# Designing a minibinder against a phosphohistidine phosphatase

The target is a phosphohistidine phosphatase from Lishizhenia, or possibly one domain of it. Its binding site consists mostly of loops, flanked by helix and strand residues, and mixes nonpolar side chains with several glutamates.

Target sequence: MKLFLLRHAKTQKPGKNQDDFDRDLMEKGIKQCALLSDYFSSKNYNIPTVHCSTAQRTQHTYARIKNSLSSHQLHLHNELYLPSRTEMLKFVWEQKGGDDMMIIGHNNGISDLAMYFLDEPLMLSTGGLVVLEFPFESWAECSKATALCFDLYLPQVV

Starting binder, 92 residues: QRRRERFRRARRRVLALRDDVRDLVEERFSDPERQEEVRRALREVLFRFSDRLSERRLRRILRRALDGARDSSDPREVAERVAEGFRRALRQ

Predicted starting complex, target first:
Amino acid sequence: MKLFLLRHAKTQKPGKNQDDFDRDLMEKGIKQCALLSDYFSSKNYNIPTVHCSTAQRTQHTYARIKNSLSSHQLHLHNELYLPSRTEMLKFVWEQKGGDDMMIIGHNNGISDLAMYFLDEPLMLSTGGLVVLEFPFESWAECSKATALCFDLYLPQVV
Amino acid sequence: QRRRERFRRARRRVLALRDDVRDLVEERFSDPERQEEVRRALREVLFRFSDRLSERRLRRILRRALDGARDSSDPREVAERVAEGFRRALRQ
């Protein structure tokens, strides 16, 4: 059972009058998405479900990588917009079954969630992906310090 | 490679003890939220020690450490009693 935690790609800095929700990807972020697409195309992951924050930057990250993913269902969640670790844990525990899933979200909550499950320091950079493997058969069972880091991919834009 | 093999052993032990954890917690806690908190705390401790002790020893120490636990018991304190029982068994 694998959890794919993806931090959205690099965005523009917020303008004085720009809502944080509406910030979009910058050129570096677009290149990070291209690298992520190559990464997923080189793997044989089966990820039947993608949970994405409703923020523009997370949705545009998804849109740029979606064709590199296996057949899946996308779900948009307001509750994944800038959540705390506690809110992210509750989200994970509420998911039914044990099919592999991806969460596309934001720091620091997404990195704090990874650190909770790994019990190791980890801070995802923009476009960063960690793949967590659990010994359980349901998401409700996922517990502190019970994940293996299956893979860590941090896109490096030159 | 050693991390993946230890993980696989831990997975087998955690799955083998799943019903014991469920039954022990349901016998002692009635609040569903408290049950989930205790189960998660126990899974953390079991995963940490699962490849160092036999299933029989893990099960016995679990039962002993949860004796007298109830809804008013702090899940972290319950888990620490289990961890201390496992550490004592490893010293023998």

The binder's first two helices face the site, covering target Pro135, Phe136 and Leu148 and reaching Glu120, Glu137 and Glu141. Each trial mutates the best design so far and is compared with it. All structures and outcomes are computational predictions, not measurements.

## Trial 1: F7W and R43Y

Binder Phe7, in helix 1, lies against target Glu133, Phe134, Pro135 and Leu148. Binder Arg43, in helix 2, meets target Phe136 and Glu141. The F7W/R43Y variant is predicted to be the stronger binder, and both mutations are kept.

Trp7 adds contact with target Ala147 and a hydrogen bond to the Thr146 backbone, while Tyr43 hydrogen-bonds to target Glu141. Either new bond may help, offsetting the packing lost by binder Val14 and Leu15.

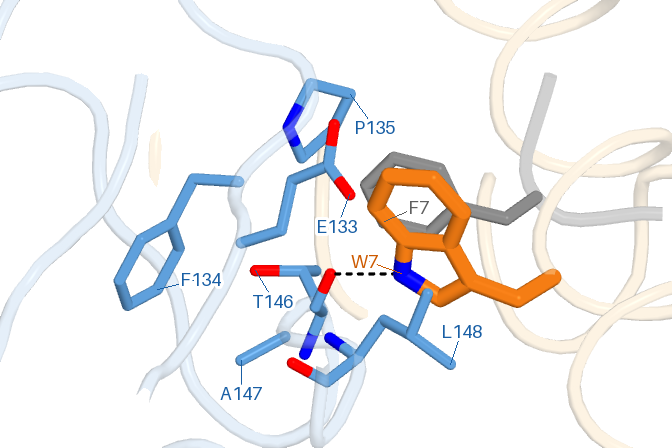
F7W, with the old side chain gray, the new one orange, and target Glu133, Phe134, Pro135, Thr146, Ala147 and Leu148 blue. Throughout, dashed lines are the polar contacts of just the one model drawn; the discussion ignores those that don't recur across predictions.

## Trial 2: W7I and Y43I

Isoleucine replaces binder Trp7 and Tyr43, the hydrogen-bond partners of target Thr146 and Glu141. Predicted binding suffers greatly, and the pair is dropped.

No reliable bound arrangement emerges. Isoleucine has neither a broad ring nor a polar group, so it probably cannot fill these roles.

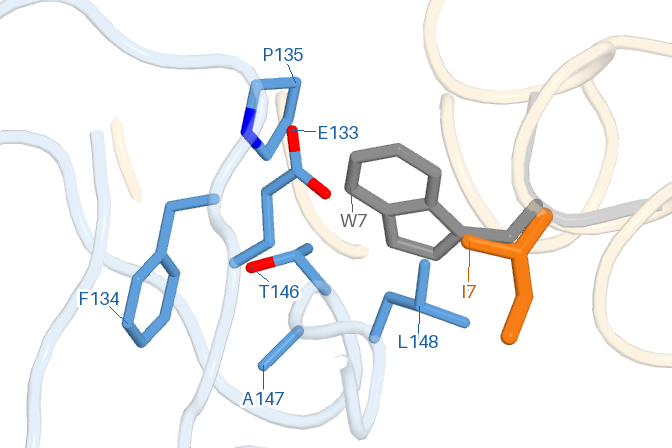
W7I overlaid on the earlier design's pose, near target Pro135, Thr146 and Leu148.

## Trial 3: W7F and R40I

Binder Trp7 covers the patch around target Pro135. Binder Arg40, in helix 2, touches target Trp93 and Ala140 through Cys142, with backbone-mediated hydrogen bonds to Ala140 and Ser143. Modelled binding under W7F and R40I is severely impaired, and neither is kept.

The binder cannot be placed with confidence. Since the starting design accommodates Phe7, suspicion falls more on losing arginine's reach and polarity.

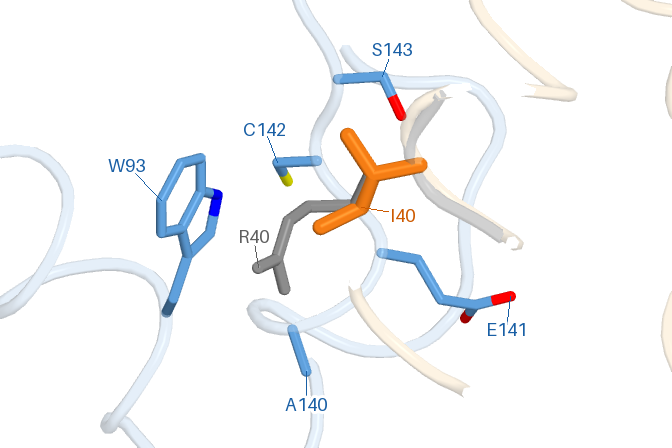
R40I overlaid on the earlier design's pose, near target Trp93, Ala140 and Ser143.

## Trial 4: R18L and R40I

Binder Arg18, in helix 1, forms salt bridges with target Glu137 and Glu141, while binder Arg40 reaches target Trp93 and Ala140. Modelling suggests that with R18L and R40I the binder loses much of its affinity, so both arginines stay.

The variant's position is uncertain. Removing two positive charges beside an acidic surface is a plausible cause.

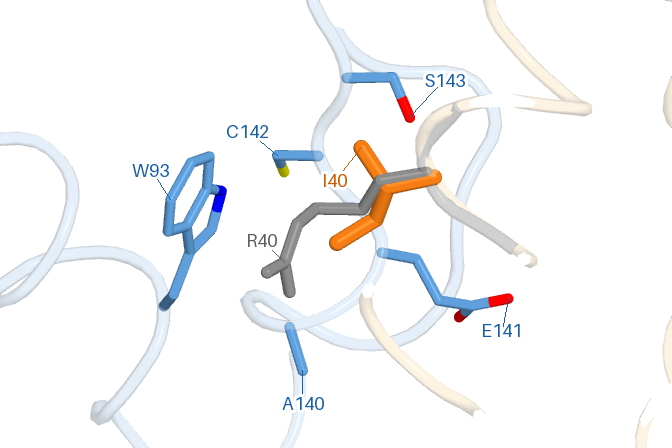
R40I superimposed on the earlier pose, beside target Trp93 and Ala140 through Ser143.

## Trial 5: R11F and R40W

Binder Arg11, in helix 1, rests on target Pro135, and binder Arg40 hydrogen-bonds to the target's Ala140 backbone. Together, R11F and R40W sharply reduce predicted binding and are discarded.

No dependable complex is found. A rigid ring may be unable to reproduce the contacts of the flexible Arg40, although R11F could also contribute.

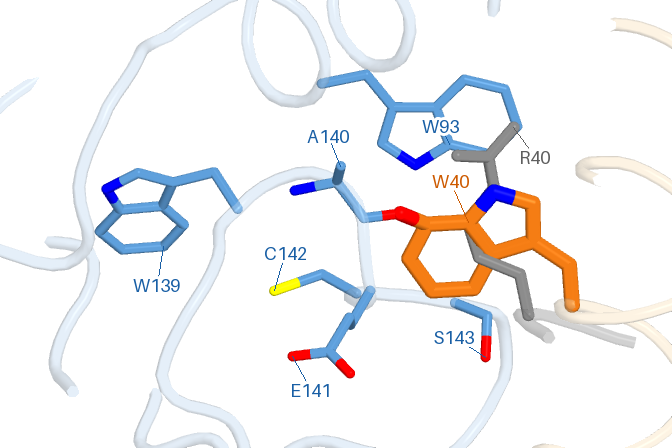
R40W with target Trp93 and Trp139 through Ser143.

## Trial 6: R4K and F47Y

Binder Arg4, in helix 1, touches target Leu148 and hydrogen-bonds to the Phe150 backbone. Binder Phe47, in helix 2, sits against target Pro135 and Thr146. R4K with F47Y yields a binder expected to grip far less firmly, and it is set aside.

Both new residues keep their packing partners, but Lys4 lacks the hydrogen bond. Tyrosine's hydroxyl may also be costly to bury, though the contacts do not settle the cause.

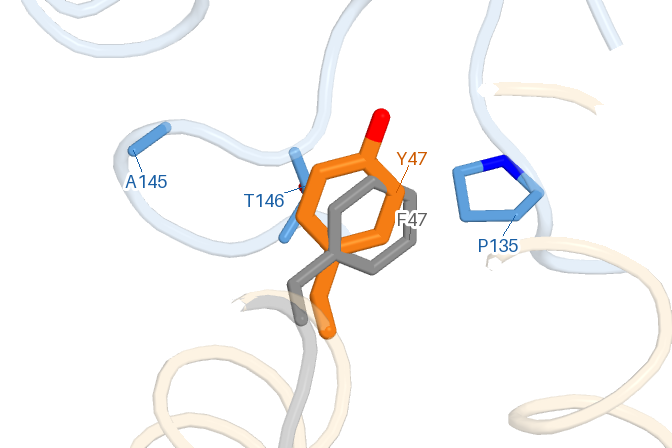
F47Y with target Pro135, Ala145 and Thr146.

## Trial 7: L15F and R40I

Binder Leu15, in helix 1, only grazes target Pro135, whereas binder Arg40 engages target Trp93 and Ala140 through Ser143. The L15F/R40I variant is computed to be much the weaker binder and is not kept.

Its placement is unresolved, as with the earlier Arg40 replacements. This suggests that the arginine matters, although it has not been changed alone.

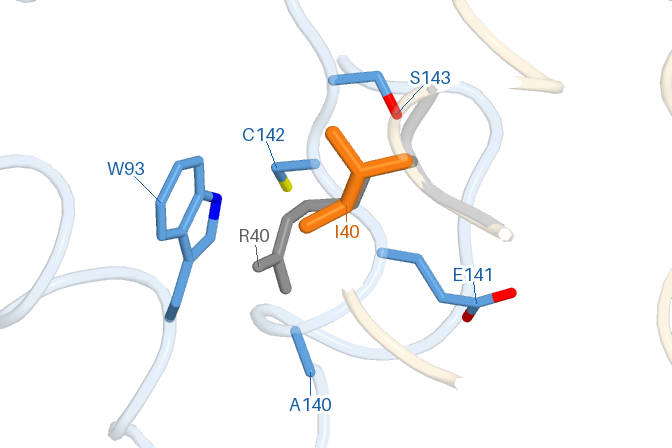
R40I laid onto the earlier pose, with target Trp93, Ala140 and Glu141.

## Trial 8: W7L and R11F

Binder Trp7 spans the patch from target Glu133 to Leu148, sharing Pro135 with binder Arg11. With W7L and R11F, predicted binding suffers heavily, and both are rejected.

Leu7 scarcely reaches target Leu148, and Phe11 takes over much of the patch. The bond to target Thr146 disappears, as do a salt bridge and a hydrogen bond to Glu141. Substitute packing apparently cannot make up for these losses.

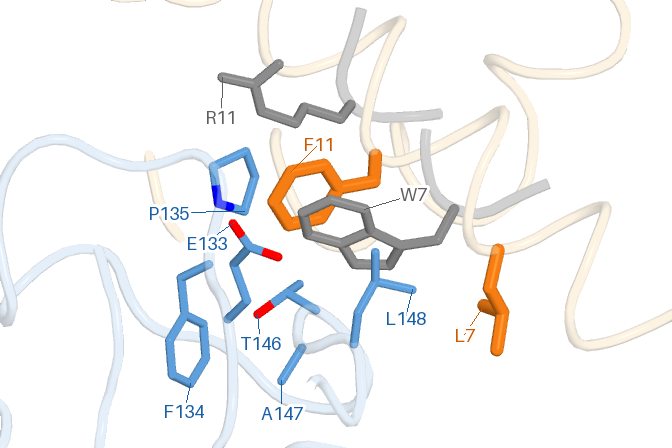
W7L and R11F with target Glu133 through Pro135 and Thr146 through Leu148.

## Trial 9: R11K and V14Y

Binder Arg11 contacts target Pro135, while Val14, a helical turn along, just brushes target Phe136. Computed binding under R11K and V14Y is improved, and both are carried forward.

Lys11 stays on target Pro135. Tyr14 lies against target Pro135 and Phe136 and hydrogen-bonds to Glu141, which loses its links to binder Arg18 and Tyr43. The ring plausibly fills space that valine leaves empty, though R11K may share the credit.

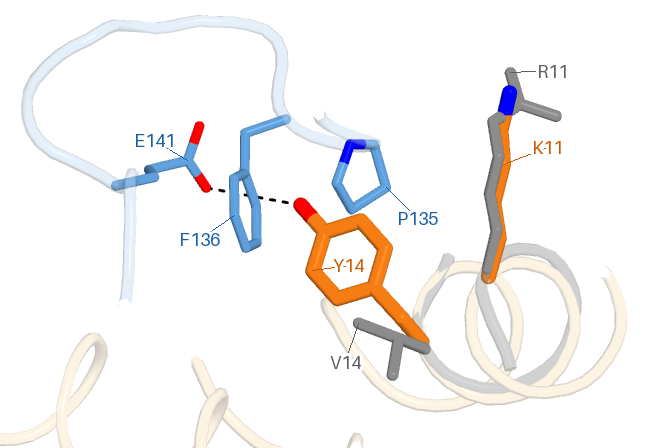
V14Y and R11K with target Pro135, Phe136 and Glu141.

## Trial 10: E36Y and Y43F

In helix 2, binder Glu36 skims target Ala140 and Glu141, and binder Tyr43 leans on target Phe136. E36Y with Y43F greatly reduces modelled binding, so neither is adopted.

Tyr36 settles against target Ala140, and Phe43 still meets target Phe136. These contacts do not explain the loss.

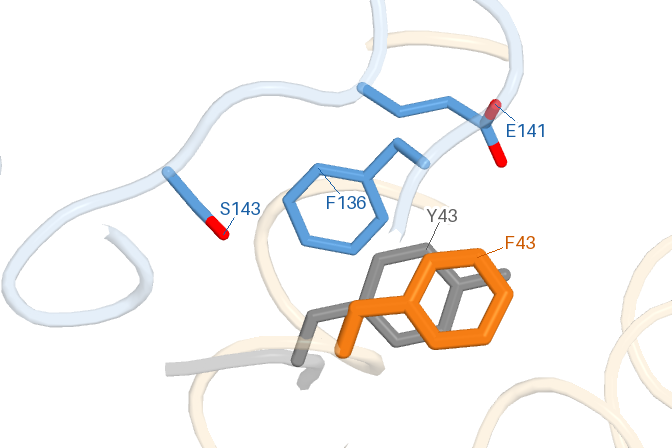
Y43F with target Phe136, Glu141 and Ser143.

## Trial 11: R3F and F47I

Binder Arg3, in helix 1, forms a salt bridge with target Glu120, and binder Phe47 covers target Pro135 and Thr146. R3F with F47I gives a binder predicted to hold far less firmly, and it is discarded.

No trustworthy pose results. Losing the charge pair, the flat ring at position 47, or both could be responsible.

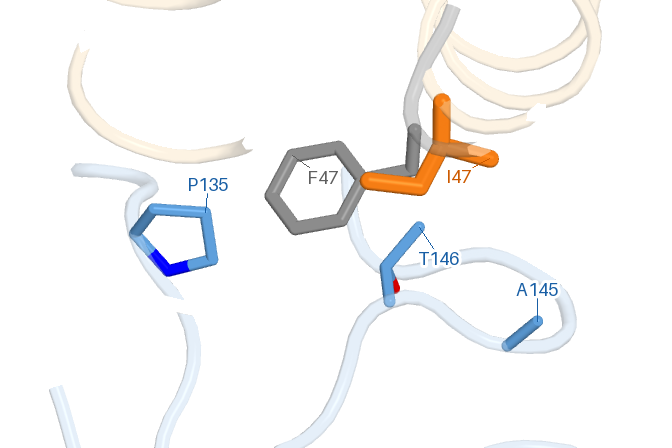
F47I with target Pro135, Ala145 and Thr146.

## Trial 12: R3K and F47Y

Lysine replaces binder Arg3 opposite target Glu120, and tyrosine replaces binder Phe47 beside target Pro135 and Thr146. This variant is predicted to be a far weaker binder and is dropped.

Its binding mode is unclear, even though charge and ring are conserved. F47Y is shared with trial 6, hinting that this spot disfavors a hydroxyl.

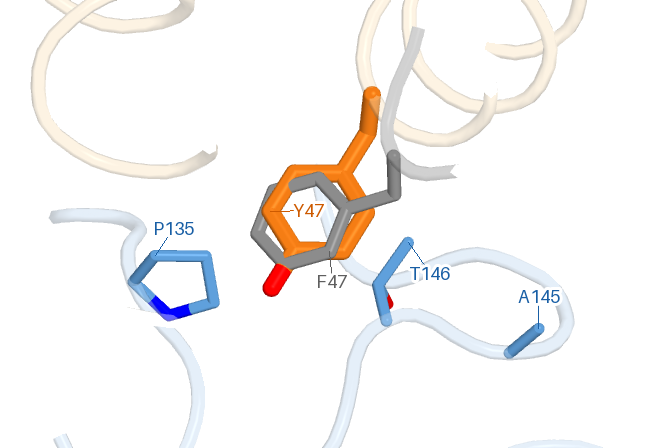
F47Y beside target Pro135, Ala145 and Thr146.

## Trial 13: K11L and E44K

Binder Lys11 touches target Pro135, and binder Glu44, in helix 2, lies along target Lys144. With K11L and E44K, expected binding suffers badly, and neither is retained.

The model finds no convincing placement. Repulsion between the new Lys44 and target Lys144 is one possible reason.

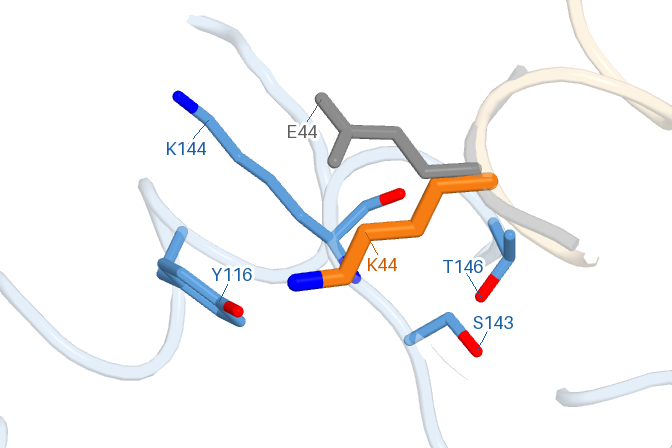
E44K overlaid on the earlier pose, with target Tyr116, Ser143, Lys144 and Thr146.

## Trial 14: R18N and E44Y

Binder Arg18 pairs with target Glu137, and binder Glu44 contacts target Lys144. Predicted binding under R18N and E44Y is impaired, so the best design so far stands.

Tyr44 touches target Lys144 and Ala145, but Asn18 only grazes target Glu141. The lost salt bridge may outweigh the added packing.

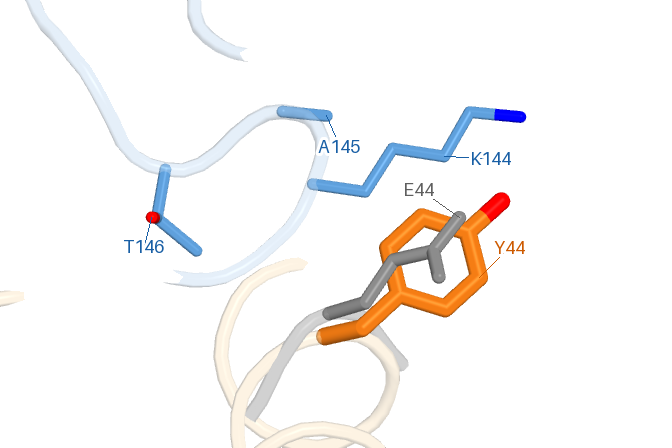
E44Y with target Lys144, Ala145 and Thr146.

## Trial 15: R4M and E44Q

Binder Arg4 and Glu44 rest on target Leu148 and Lys144, respectively. Modelling suggests a large loss of affinity upon R4M and E44Q, and both are rejected.

Met4 and Gln44 keep the same partners, leaving the drop unexplained.

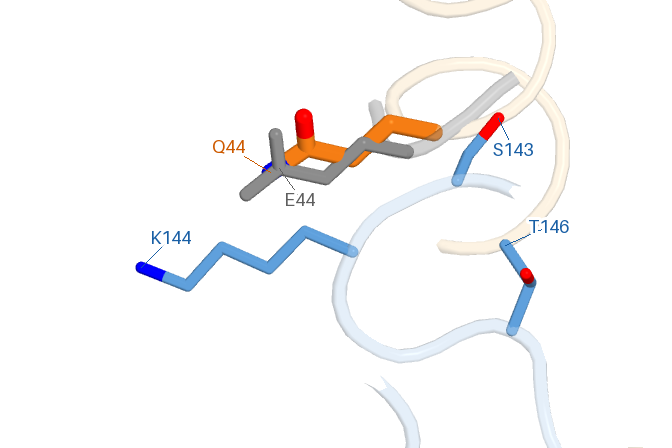
E44Q with target Ser143, Lys144 and Thr146.

## Trial 16: R4E and E44T

Binder Arg4, beside target Leu148, becomes glutamate, and binder Glu44, beside target Lys144, becomes threonine. The pair boosts predicted binding and is kept.

Both contacts persist, and Thr44 adds a hydrogen bond to the target's Lys144 backbone. Target Glu141 gains a salt bridge with binder Arg39 and loses its bond to binder Tyr14. Threonine's short side chain may position its hydroxyl well, but neither mutation's effect is isolated.

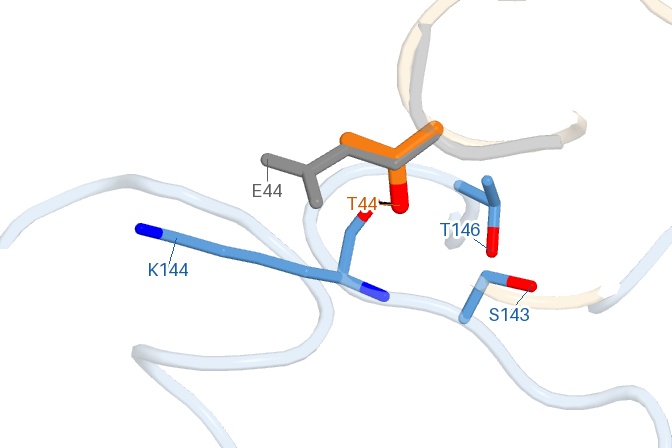
E44T with target Ser143, Lys144 and Thr146.

## Trial 17: R6A and L66I

Binder Arg6, in helix 1, and Leu66, in helix 3, make no lasting contact with the target. R6A with L66I yields a binder expected to grip less firmly, and it is set aside.

The new residues also lack steady contacts, so the interface offers no explanation. An effect on the binder's own fold is possible.

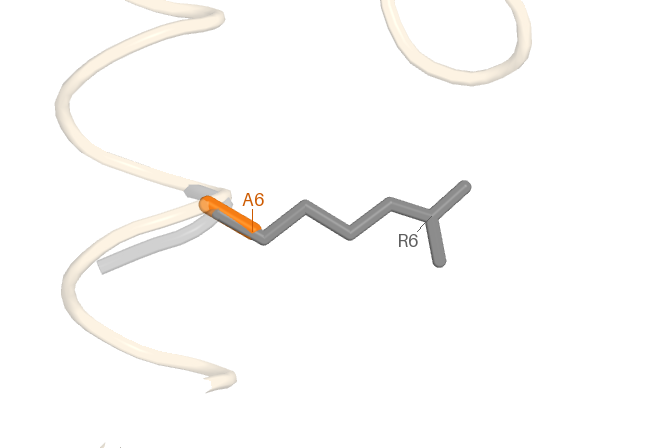
R6A, with no target residue near enough to draw.

## Trial 18: Y14F and F47K

Binder Tyr14 covers target Pro135 and Phe136, and binder Phe47 meets target Pro135 and Thr146. The Y14F/F47K variant is modelled as much the weaker binder and is not kept.

No reliable complex emerges. Y14F preserves a ring, so the likelier cause is a charged lysine displacing nonpolar packing at position 47.

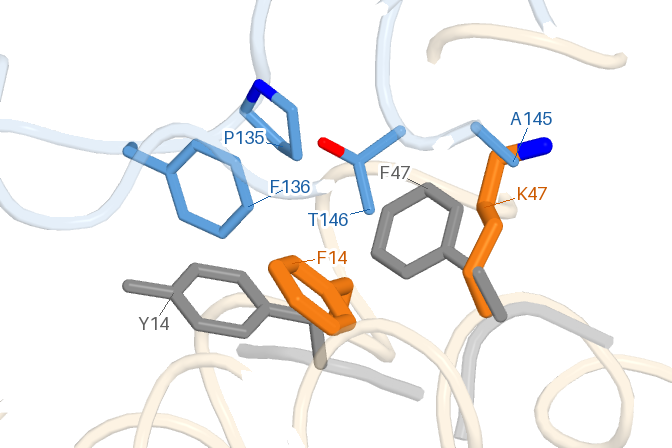
F47K and Y14F with target Pro135, Phe136, Ala145 and Thr146.

## The resulting design

The overall best design comes from trial 16 and carries R4E, F7W, R11K, V14Y, R43Y and E44T. It is predicted to bind far better than the starting binder, with a confidently modelled interface.

Final sequence: QRREERWRRAKRRYLALRDDVRDLVEERFSDPERQEEVRRALYTVLFRFSDRLSERRLRRILRRALDGARDSSDPREVAERVAEGFRRALRQ

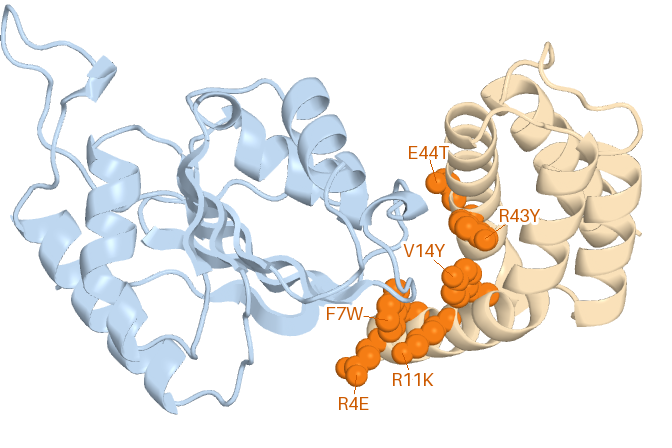
The final complex, with the target pale blue, the binder pale orange, and side chains that differ from the start as orange spheres.

## What this target wants from a binder

The predictions favor an aromatic cluster around target Pro135 and Phe136. On the binder, this means tyrosines at 14 and 43, phenylalanine at 47, and a tryptophan at 7 that also hydrogen-bonds to the target backbone.

Around that cluster, they favor binder arginines at 3, 18 and 39, paired respectively with target Glu120, Glu137 and Glu141. Binder Arg40 and Thr44 add hydrogen bonds to the target backbone at Ala140 and Lys144, while binder Glu4 and Lys11 supply further packing.

Because the mutations come in pairs, individual preferences remain inferences. With that caution, the predictions argue against shrinking binder Trp7, replacing Phe47, making Arg40 hydrophobic, removing the charge at 3 or 18, or placing a lysine opposite target Lys144.